Engineer: A histidine sits in the middle of this site, between a leucine on one side and a run of acidic residues on the other. The target is a trafficking protein particle complex subunit from flowering plants (Mesangiospermae), and the binder is a helical minibinder of 87 residues.

The target sequence is: MIVCVAVVGHQNNPLYLQSFTEADDALKLHHIVHCSLDVIDERVNNPKRSAPTLNETFLGLLYPTENYKVYGYLTNTKVKFIMVTTDLDVKDADARNFFRKFHAAYVDAVSNPFHVPGKKIASRSFGSRVSTIVKSFGAGTTV

The starting design is: SLVRLTRRLINLIPSPEIRRSKFYYFGIYLSYLRKSPSYKKMFKKFIRDLRRWTIILIRTLVKSKKRRRRLIRRARILERRIIRILN

Folding the sequences together gives this model.
Amino acid sequence: MIVCVAVVGHQNNPLYLQSFTEADDALKLHHIVHCSLDVIDERVNNPKRSAPTLNETFLGLLYPTENYKVYGYLTNTKVKFIMVTTDLDVKDADARNFFRKFHAAYVDAVSNPFHVPGKKIASRSFGSRVSTIVKSFGAGTTV
Amino acid sequence: SLVRLTRRLINLIPSPEIRRSKFYYFGIYLSYLRKSPSYKKMFKKFIRDLRRWTIILIRTLVKSKKRRRRLIRRARILERRIIRILN
């Protein structure tokens, strides 16, 4: 079950954060996103990458915890997508498929002529589409 | 004060983009700490993680060995002072 998703701008400013749990832990969600950004930034700034042209879109598992896993995705414009799931046996293919759908929803939302580049995503259709993608995550496993 | 010392710790980070991000999240953590002391534990974790990441970035981005040692020592001192205030 996906418990949280985020879109984070290239300056590591949150553009979208949605919880799918009835959590009183708003700071916990911000903390998870912040820690995820630290992991992504370490991969980008690692000196072992002497010529770091990061073209990776799917970053895979950023870090596990005892209660959830955190997955990441980086666009060419350095916008970051973060997905947090309590499903501990998620396959990479399922996570890739989620981010493909999420990226498509993001592109549609930011292509709207009323969207202000670099600002929070206020699109109602984006929120609805993200909720549908999240609810469908793992639906094939019930068959 | 807590605010002044935390800002000084963040300012040790050599990257302006990363500093801006850490200032943003510092504001969030601070706002929750001001609401309730129950957030103190997570604020302390933020500070320890901030010191840890700051040292990694100093080791990665600062070329002078002498300057790296000095900045790392300052980061640890600032962390200890901040934690003492929070205790």

How do they meet?

Analyst: All the structures and outcomes here express a computational model's judgment of the interface, and none is a laboratory measurement. That histidine is the target's H34. The binder's Y25 and F46 rest against it, while K22 hydrogen-bonds to it and forms a salt bridge with target D38. To one side, binder Y29, Y32, Y39 and M42 gather around target L27. To the other, binder W53 lies across the acidic D38 and E42. The binder makes all these contacts from helices 2 and 3.

Engineer: With the start as our working design, what does Y32L in helix 2 do?

Analyst: It is predicted to bind worse. Y32 leans on the target's L27, and with leucine there the binder has no reliable modelled placement. Leucine is hydrophobic too, so its shorter reach or different shape may be the problem.

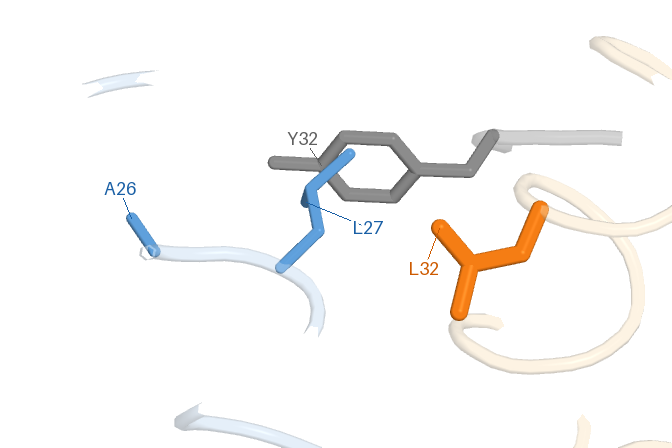
Binder mutation Y32L is shown with the old side chain in gray, the new one in orange, and target A26 and L27 in blue. Only one of the repeated predictions is pictured each time, with dashes for its possible hydrogen bonds; the text follows the consensus of the predictions, so the two can differ.

Engineer: What about R20H/L57V, in helices 2 and 3?

Analyst: The pair is predicted to weaken binding. R20 only grazes target Q11, and L57 has no consistent partner on the target. The variant's position is uncertain, and these sparse contacts neither explain the loss nor assign it to either mutation.

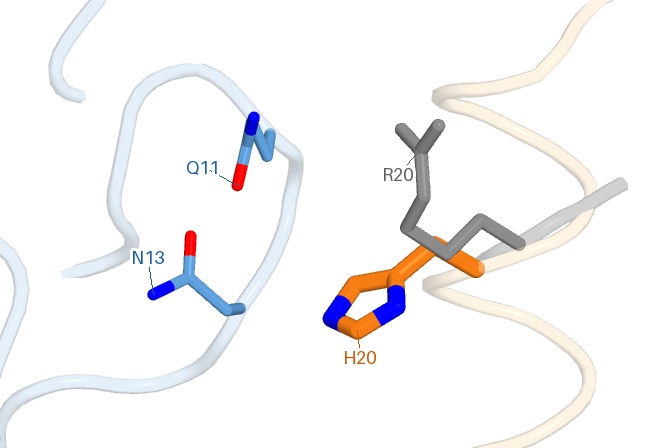
The binder's R20H is shown beside target Q11 and N13.

Engineer: How does Y25R, in helix 2, fare?

Analyst: This variant is predicted to bind worse. The tyrosine lies against target H34 and L37, and with arginine no dependable arrangement emerges. A flexible, charged side chain is probably a poor substitute for a ring on that surface.

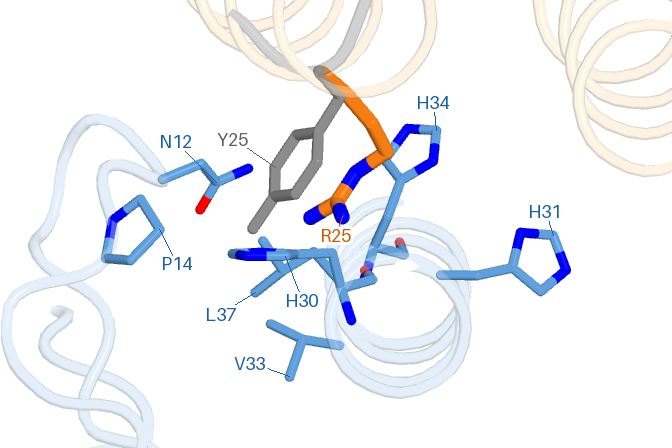
Y25R is overlaid on the working design's pose, near target P14, H30, H34 and L37.

Engineer: And I18M/Y24V, both in helix 2?

Analyst: Predicted binding is about the same. I18 skims target D41 and N45, whereas methionine settles against D41. Valine keeps the contact that Y24 makes with P14 in a target loop, so that contact does not seem to require a ring. Neither mutation is carried forward.

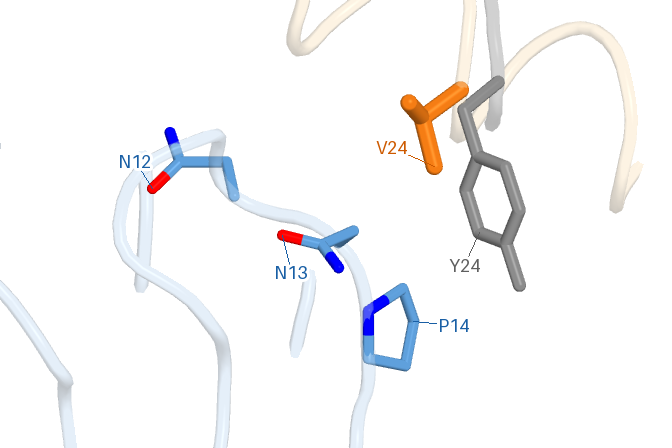
Y24V is shown with target N12, N13 and P14.

Engineer: What happens with R20M/L57E?

Analyst: Binding is predicted to weaken, and the complex cannot be modelled with confidence. R20 and L57 have little contact with the target to lose. Removing a positive charge and adding a negative one could be unfavorable near an acidic surface, but that is an inference about the pair together.

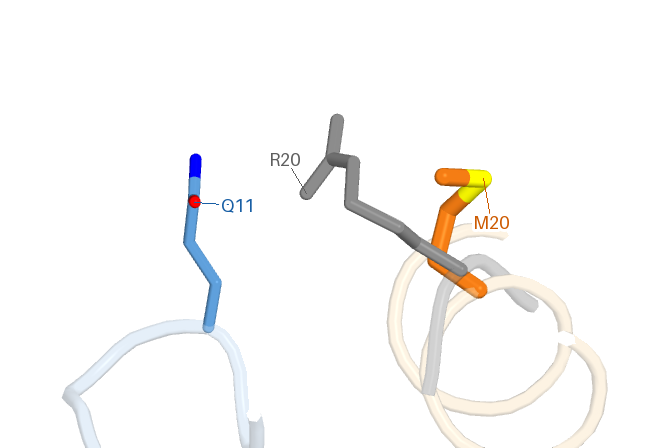
R20M appears next to the target's Q11.

Engineer: Suppose position 25 takes an acid, Y25E?

Analyst: It is predicted to bind worse. The ring that covers target H34 and L37 is gone, and the binder finds no convincing position. Since both charges fare poorly here, the likelier cause is loss of the tyrosine's broad packing surface.

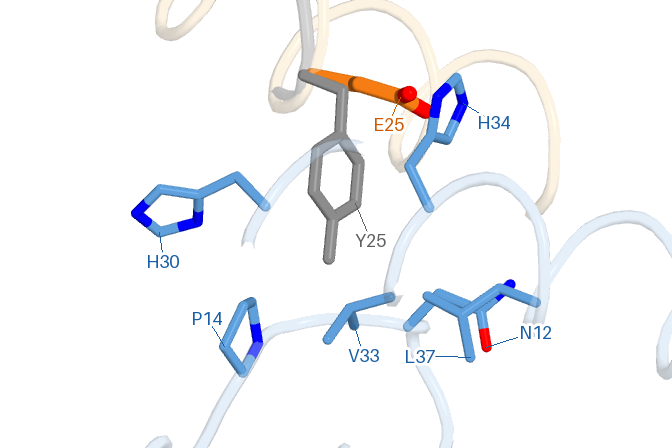
Y25E is superimposed on the working design's pose, among target residues including V33, H34 and L37.

Engineer: What does Y29I do, a turn further along helix 2?

Analyst: It leaves predicted binding about level. Y29 touches target L27 and H31 and hydrogen-bonds to H31, while isoleucine keeps only L27. Binder Y25, M42 and K45 also lose some packing. In exchange, I18 meets target D41, R20 hydrogen-bonds to the backbone of Q11, and Y24 to H30. These shifts may cancel out, and the start remains the working design.

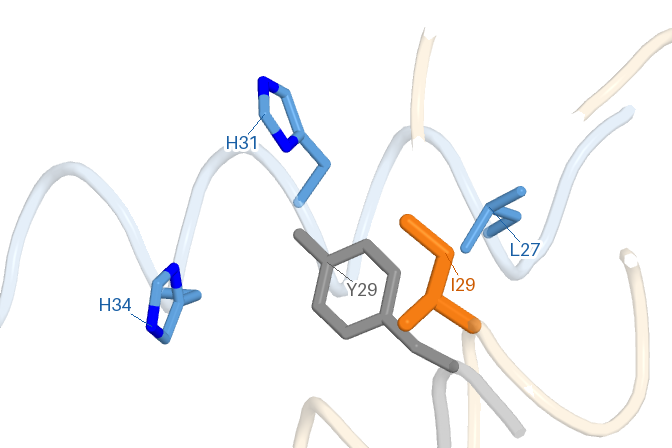
Y29I is shown facing target L27, H31 and H34.

Engineer: In helix 3, how does W53Y/T60R compare?

Analyst: It is predicted to bind better, and becomes the working design. W53 lies on target D38 and E42 and hydrogen-bonds to D38. Tyrosine keeps that packing, extends it to D41 and hydrogen-bonds there instead. At position 60, threonine's contact with target P47 gives way to an arginine that forms a salt bridge with D41 and rests on N45. A hydroxyl and a positive charge both suit this acidic stretch, though their contributions cannot be separated.

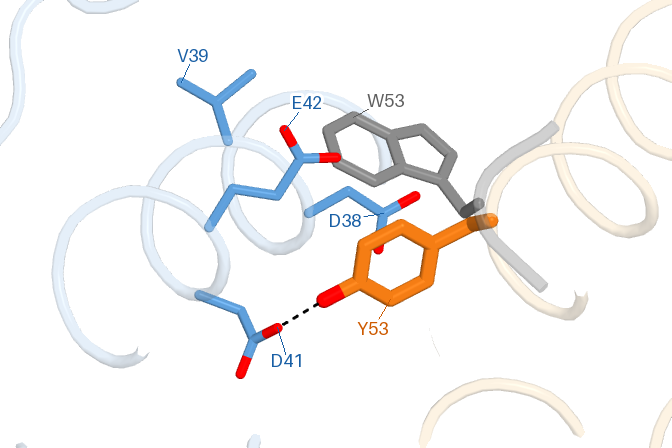
W53Y is shown with target D38, V39, D41 and E42.

Engineer: On that background, what about I28E in helix 2?

Analyst: It is predicted to bind far worse. I28 sits against the target's H30, and the glutamate variant has no trustworthy docked position. Partly burying a carboxylate costs it favorable contact with water, which may be the penalty here.

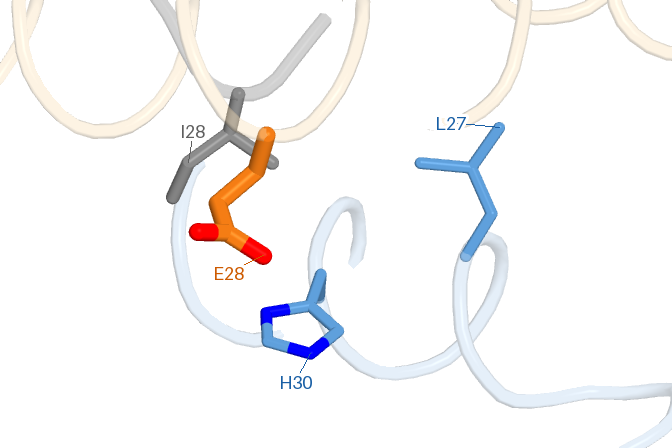
I28E appears alongside target L27 and H30.

Engineer: And D49H, in helix 3?

Analyst: That mutation is predicted to strengthen binding greatly, and it is kept. The aspartate hardly reaches target H31 and C35. Histidine fits against C35 and D38 and hydrogen-bonds to D38. Elsewhere, binder Y29 gains a hydrogen bond to target H34, while K45 leaves H31. The gain plausibly comes from better packing and from putting a hydrogen-bond donor where an acid sat near another acid.

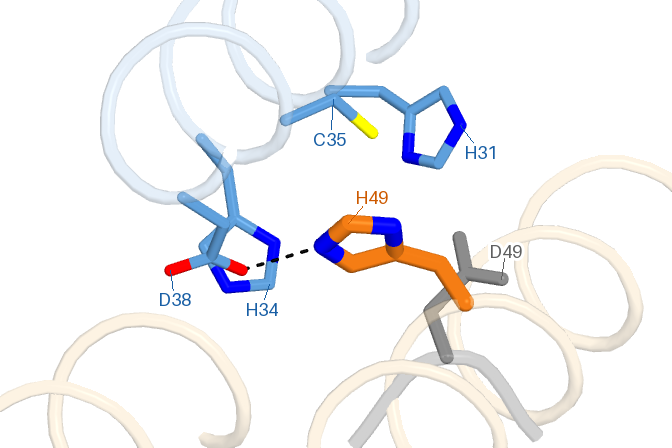
D49H is shown amid target H31, H34, C35 and D38.

Engineer: What comes of I56Q in the same helix?

Analyst: Predicted binding hardly moves. Isoleucine and glutamine each just brush the target's E42, so the new amide finds no steady partner. The working design keeps I56.

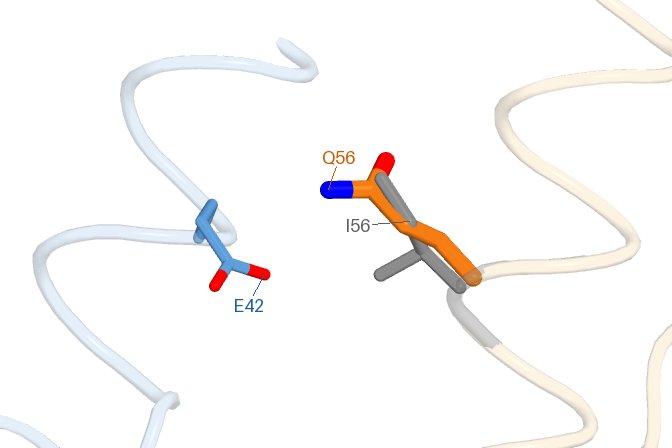
I56Q is shown near target E42.

Engineer: How about I28W?

Analyst: The variant is predicted to bind worse. Tryptophan still contacts target H30, as isoleucine does, but binder M42 loses touch with target K28. The bulky ring may disturb the fit nearby. Taken with the glutamate result, this suggests that position 28 prefers a nonpolar side chain of moderate size.

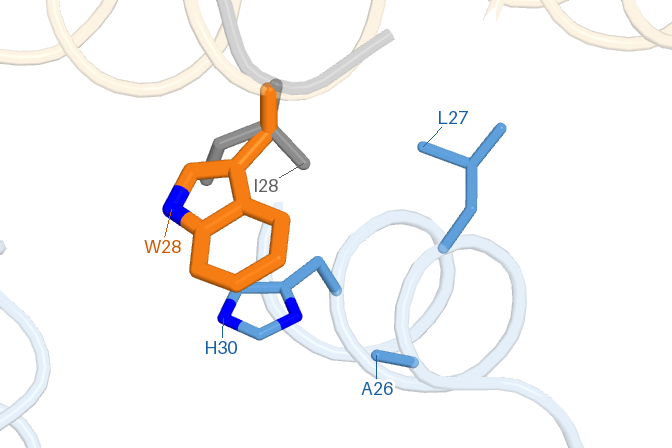
I28W is drawn with target A26, L27 and H30.

Engineer: What is the outcome for Y24A/Y32M?

Analyst: Together they are predicted to weaken binding sharply. Alanine no longer holds the contact Y24 has with target P14. In this comparison Y32 covers target A26 and L27, while methionine reaches only L27. The hydrogen bond from binder Y29 to H34 also disappears. Packing thins at both positions, so neither mutation can take the blame alone.

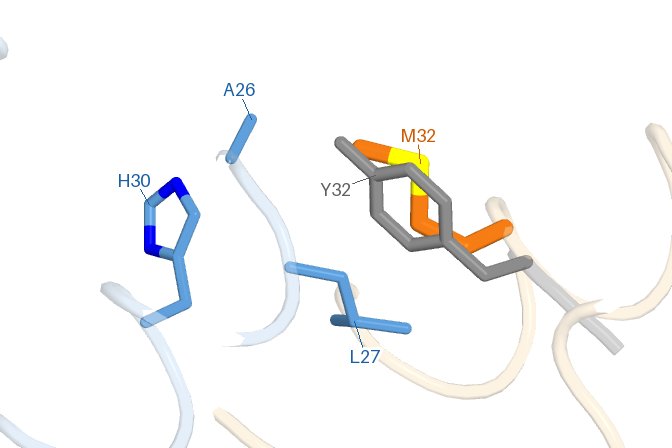
Y32M is shown beside target A26, L27 and H30.

Engineer: And Y29L/H49E?

Analyst: It is predicted to bind about as well as the working design, which stays unchanged. Leucine retains target L27 but gives up the H31 packing and the hydrogen bonds to H31 and H34. Glutamate loses the histidine's hold on C35 and D38 and merely grazes H31. Binder Y25 also slips off L37, and Y53 off D41. Meanwhile, binder E17 and R20 engage target Q11, and I18 meets D41. Those gains may compensate, but the contacts do not fully explain the tie. It does caution against attributing the D49H gain simply to removing a negative charge.

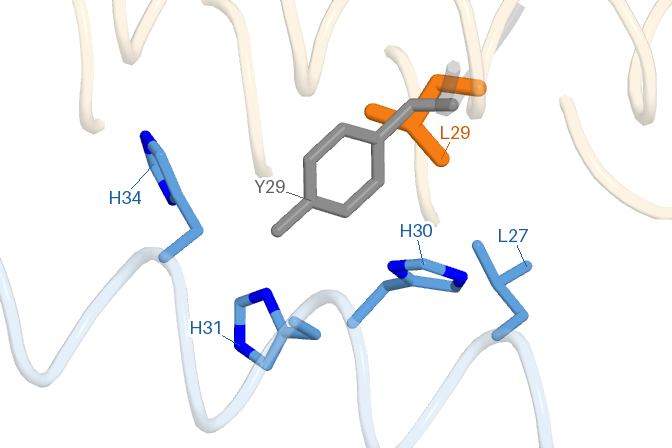
Y29L appears with target L27, H30, H31 and H34.

Engineer: What does L57Y do in helix 3?

Analyst: It is predicted to bind better, and joins the working design. Leucine scarcely reaches target D41, whereas tyrosine lies against it and hydrogen-bonds to D38. Binder Y53 lets go of D41 and hydrogen-bonds to E42, so the tyrosines appear to share out the acidic patch. A long ring tipped with a donor offers something that valine and glutamate lack, although those appear at 57 only alongside mutations of R20.

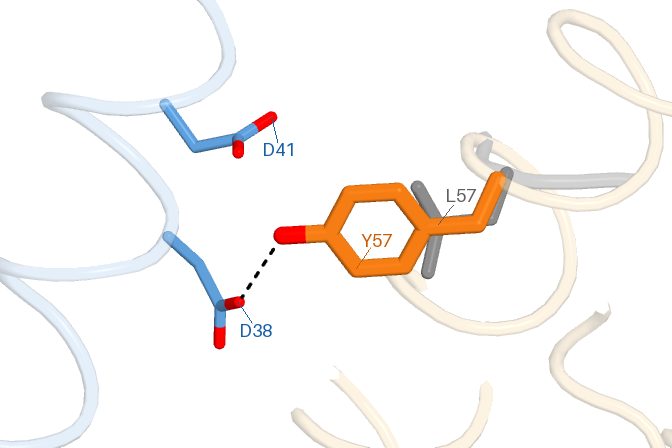
L57Y is shown with target D38 and D41.

Engineer: How does Y53R/E79K compare with that?

Analyst: There is little change in predicted binding. Arginine stays against target D38 and trades the tyrosine's packing and hydrogen bond at E42 for salt bridges with both acids. Binder R60 adds a salt bridge to E42, and Y25 picks up P14. Position 79, in helix 4, has no lasting target contact with either side chain. Exposed salt bridges often gain little over contact with water, which could explain the tie. The pair is not adopted.

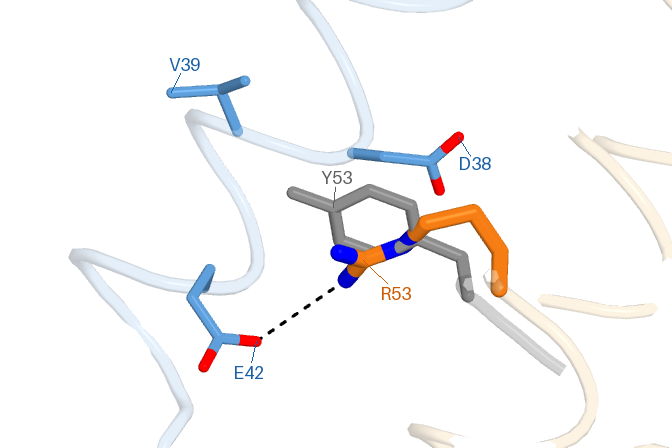
Y53R is drawn facing target D38, V39 and E42.

Engineer: What about S21Q in helix 2?

Analyst: It is predicted to bind much the same. In the working design, serine only skims target N12, while the longer glutamine rests on N12 and L37. The added contact brings no evident benefit, so S21 stays.

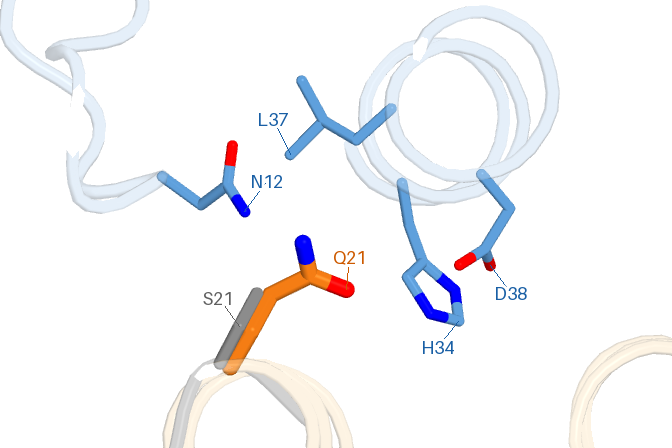
S21Q is shown among target N12, H34, L37 and D38.

Engineer: And Y32W/H49M?

Analyst: This variant is predicted to bind far worse. Tryptophan keeps the tyrosine's contact with target L27 and also covers A26. Methionine still touches C35 but loses the histidine's packing and hydrogen bond at D38, and binder Y29 loses its bond to H34. The missing polar contacts are a plausible cause, but the larger ring at 32 could also contribute.

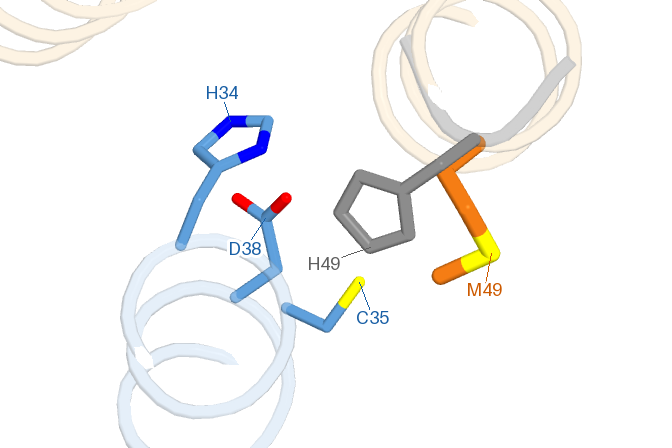
H49M appears beside target H34, C35 and D38.

Engineer: Which design comes out best overall?

Analyst: The one carrying D49H/W53Y/L57Y/T60R, all in helix 3. It is predicted to bind far better than the start, and its interface is modelled with confidence.

Its sequence is: SLVRLTRRLINLIPSPEIRRSKFYYFGIYLSYLRKSPSYKKMFKKFIRHLRRYTIIYIRRLVKSKKRRRRLIRRARILERRIIRILN

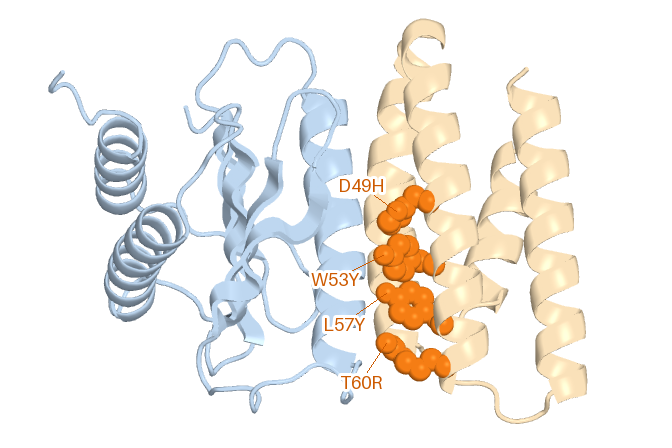
The whole final complex is shown with the target in pale blue, the binder in pale orange, and the side chains that differ from the start as orange spheres.

Engineer: So what does this target want from a binder?

Analyst: The predictions favor aromatic and nonpolar packing over the target's L27, its neighboring histidines and L37. That means tyrosines at binder positions 25 and 32 and a medium-sized hydrophobic residue at 28, supported by Y39, M42 and F46. Position 24 seems best with enough bulk to reach target P14.

Along the target's D38, D41 and E42, they favor hydrogen-bond donors that also pack: histidine at binder position 49, tyrosines at 53 and 57, and arginine at 60, alongside the salt bridge from K22. The evidence is cleanest for H49 and Y57, each introduced alone. Binder positions 21, 29 and 56 look more tolerant, as does 53 toward arginine.

The predictions disfavor a charge at 25, an acid or a very large ring at 28, and leucine at 32. They also give no automatic reward for extra contacts or salt bridges, so the favored approach is to preserve the packing of helix 2 while fitting donors from helix 3 closely against the target's acids.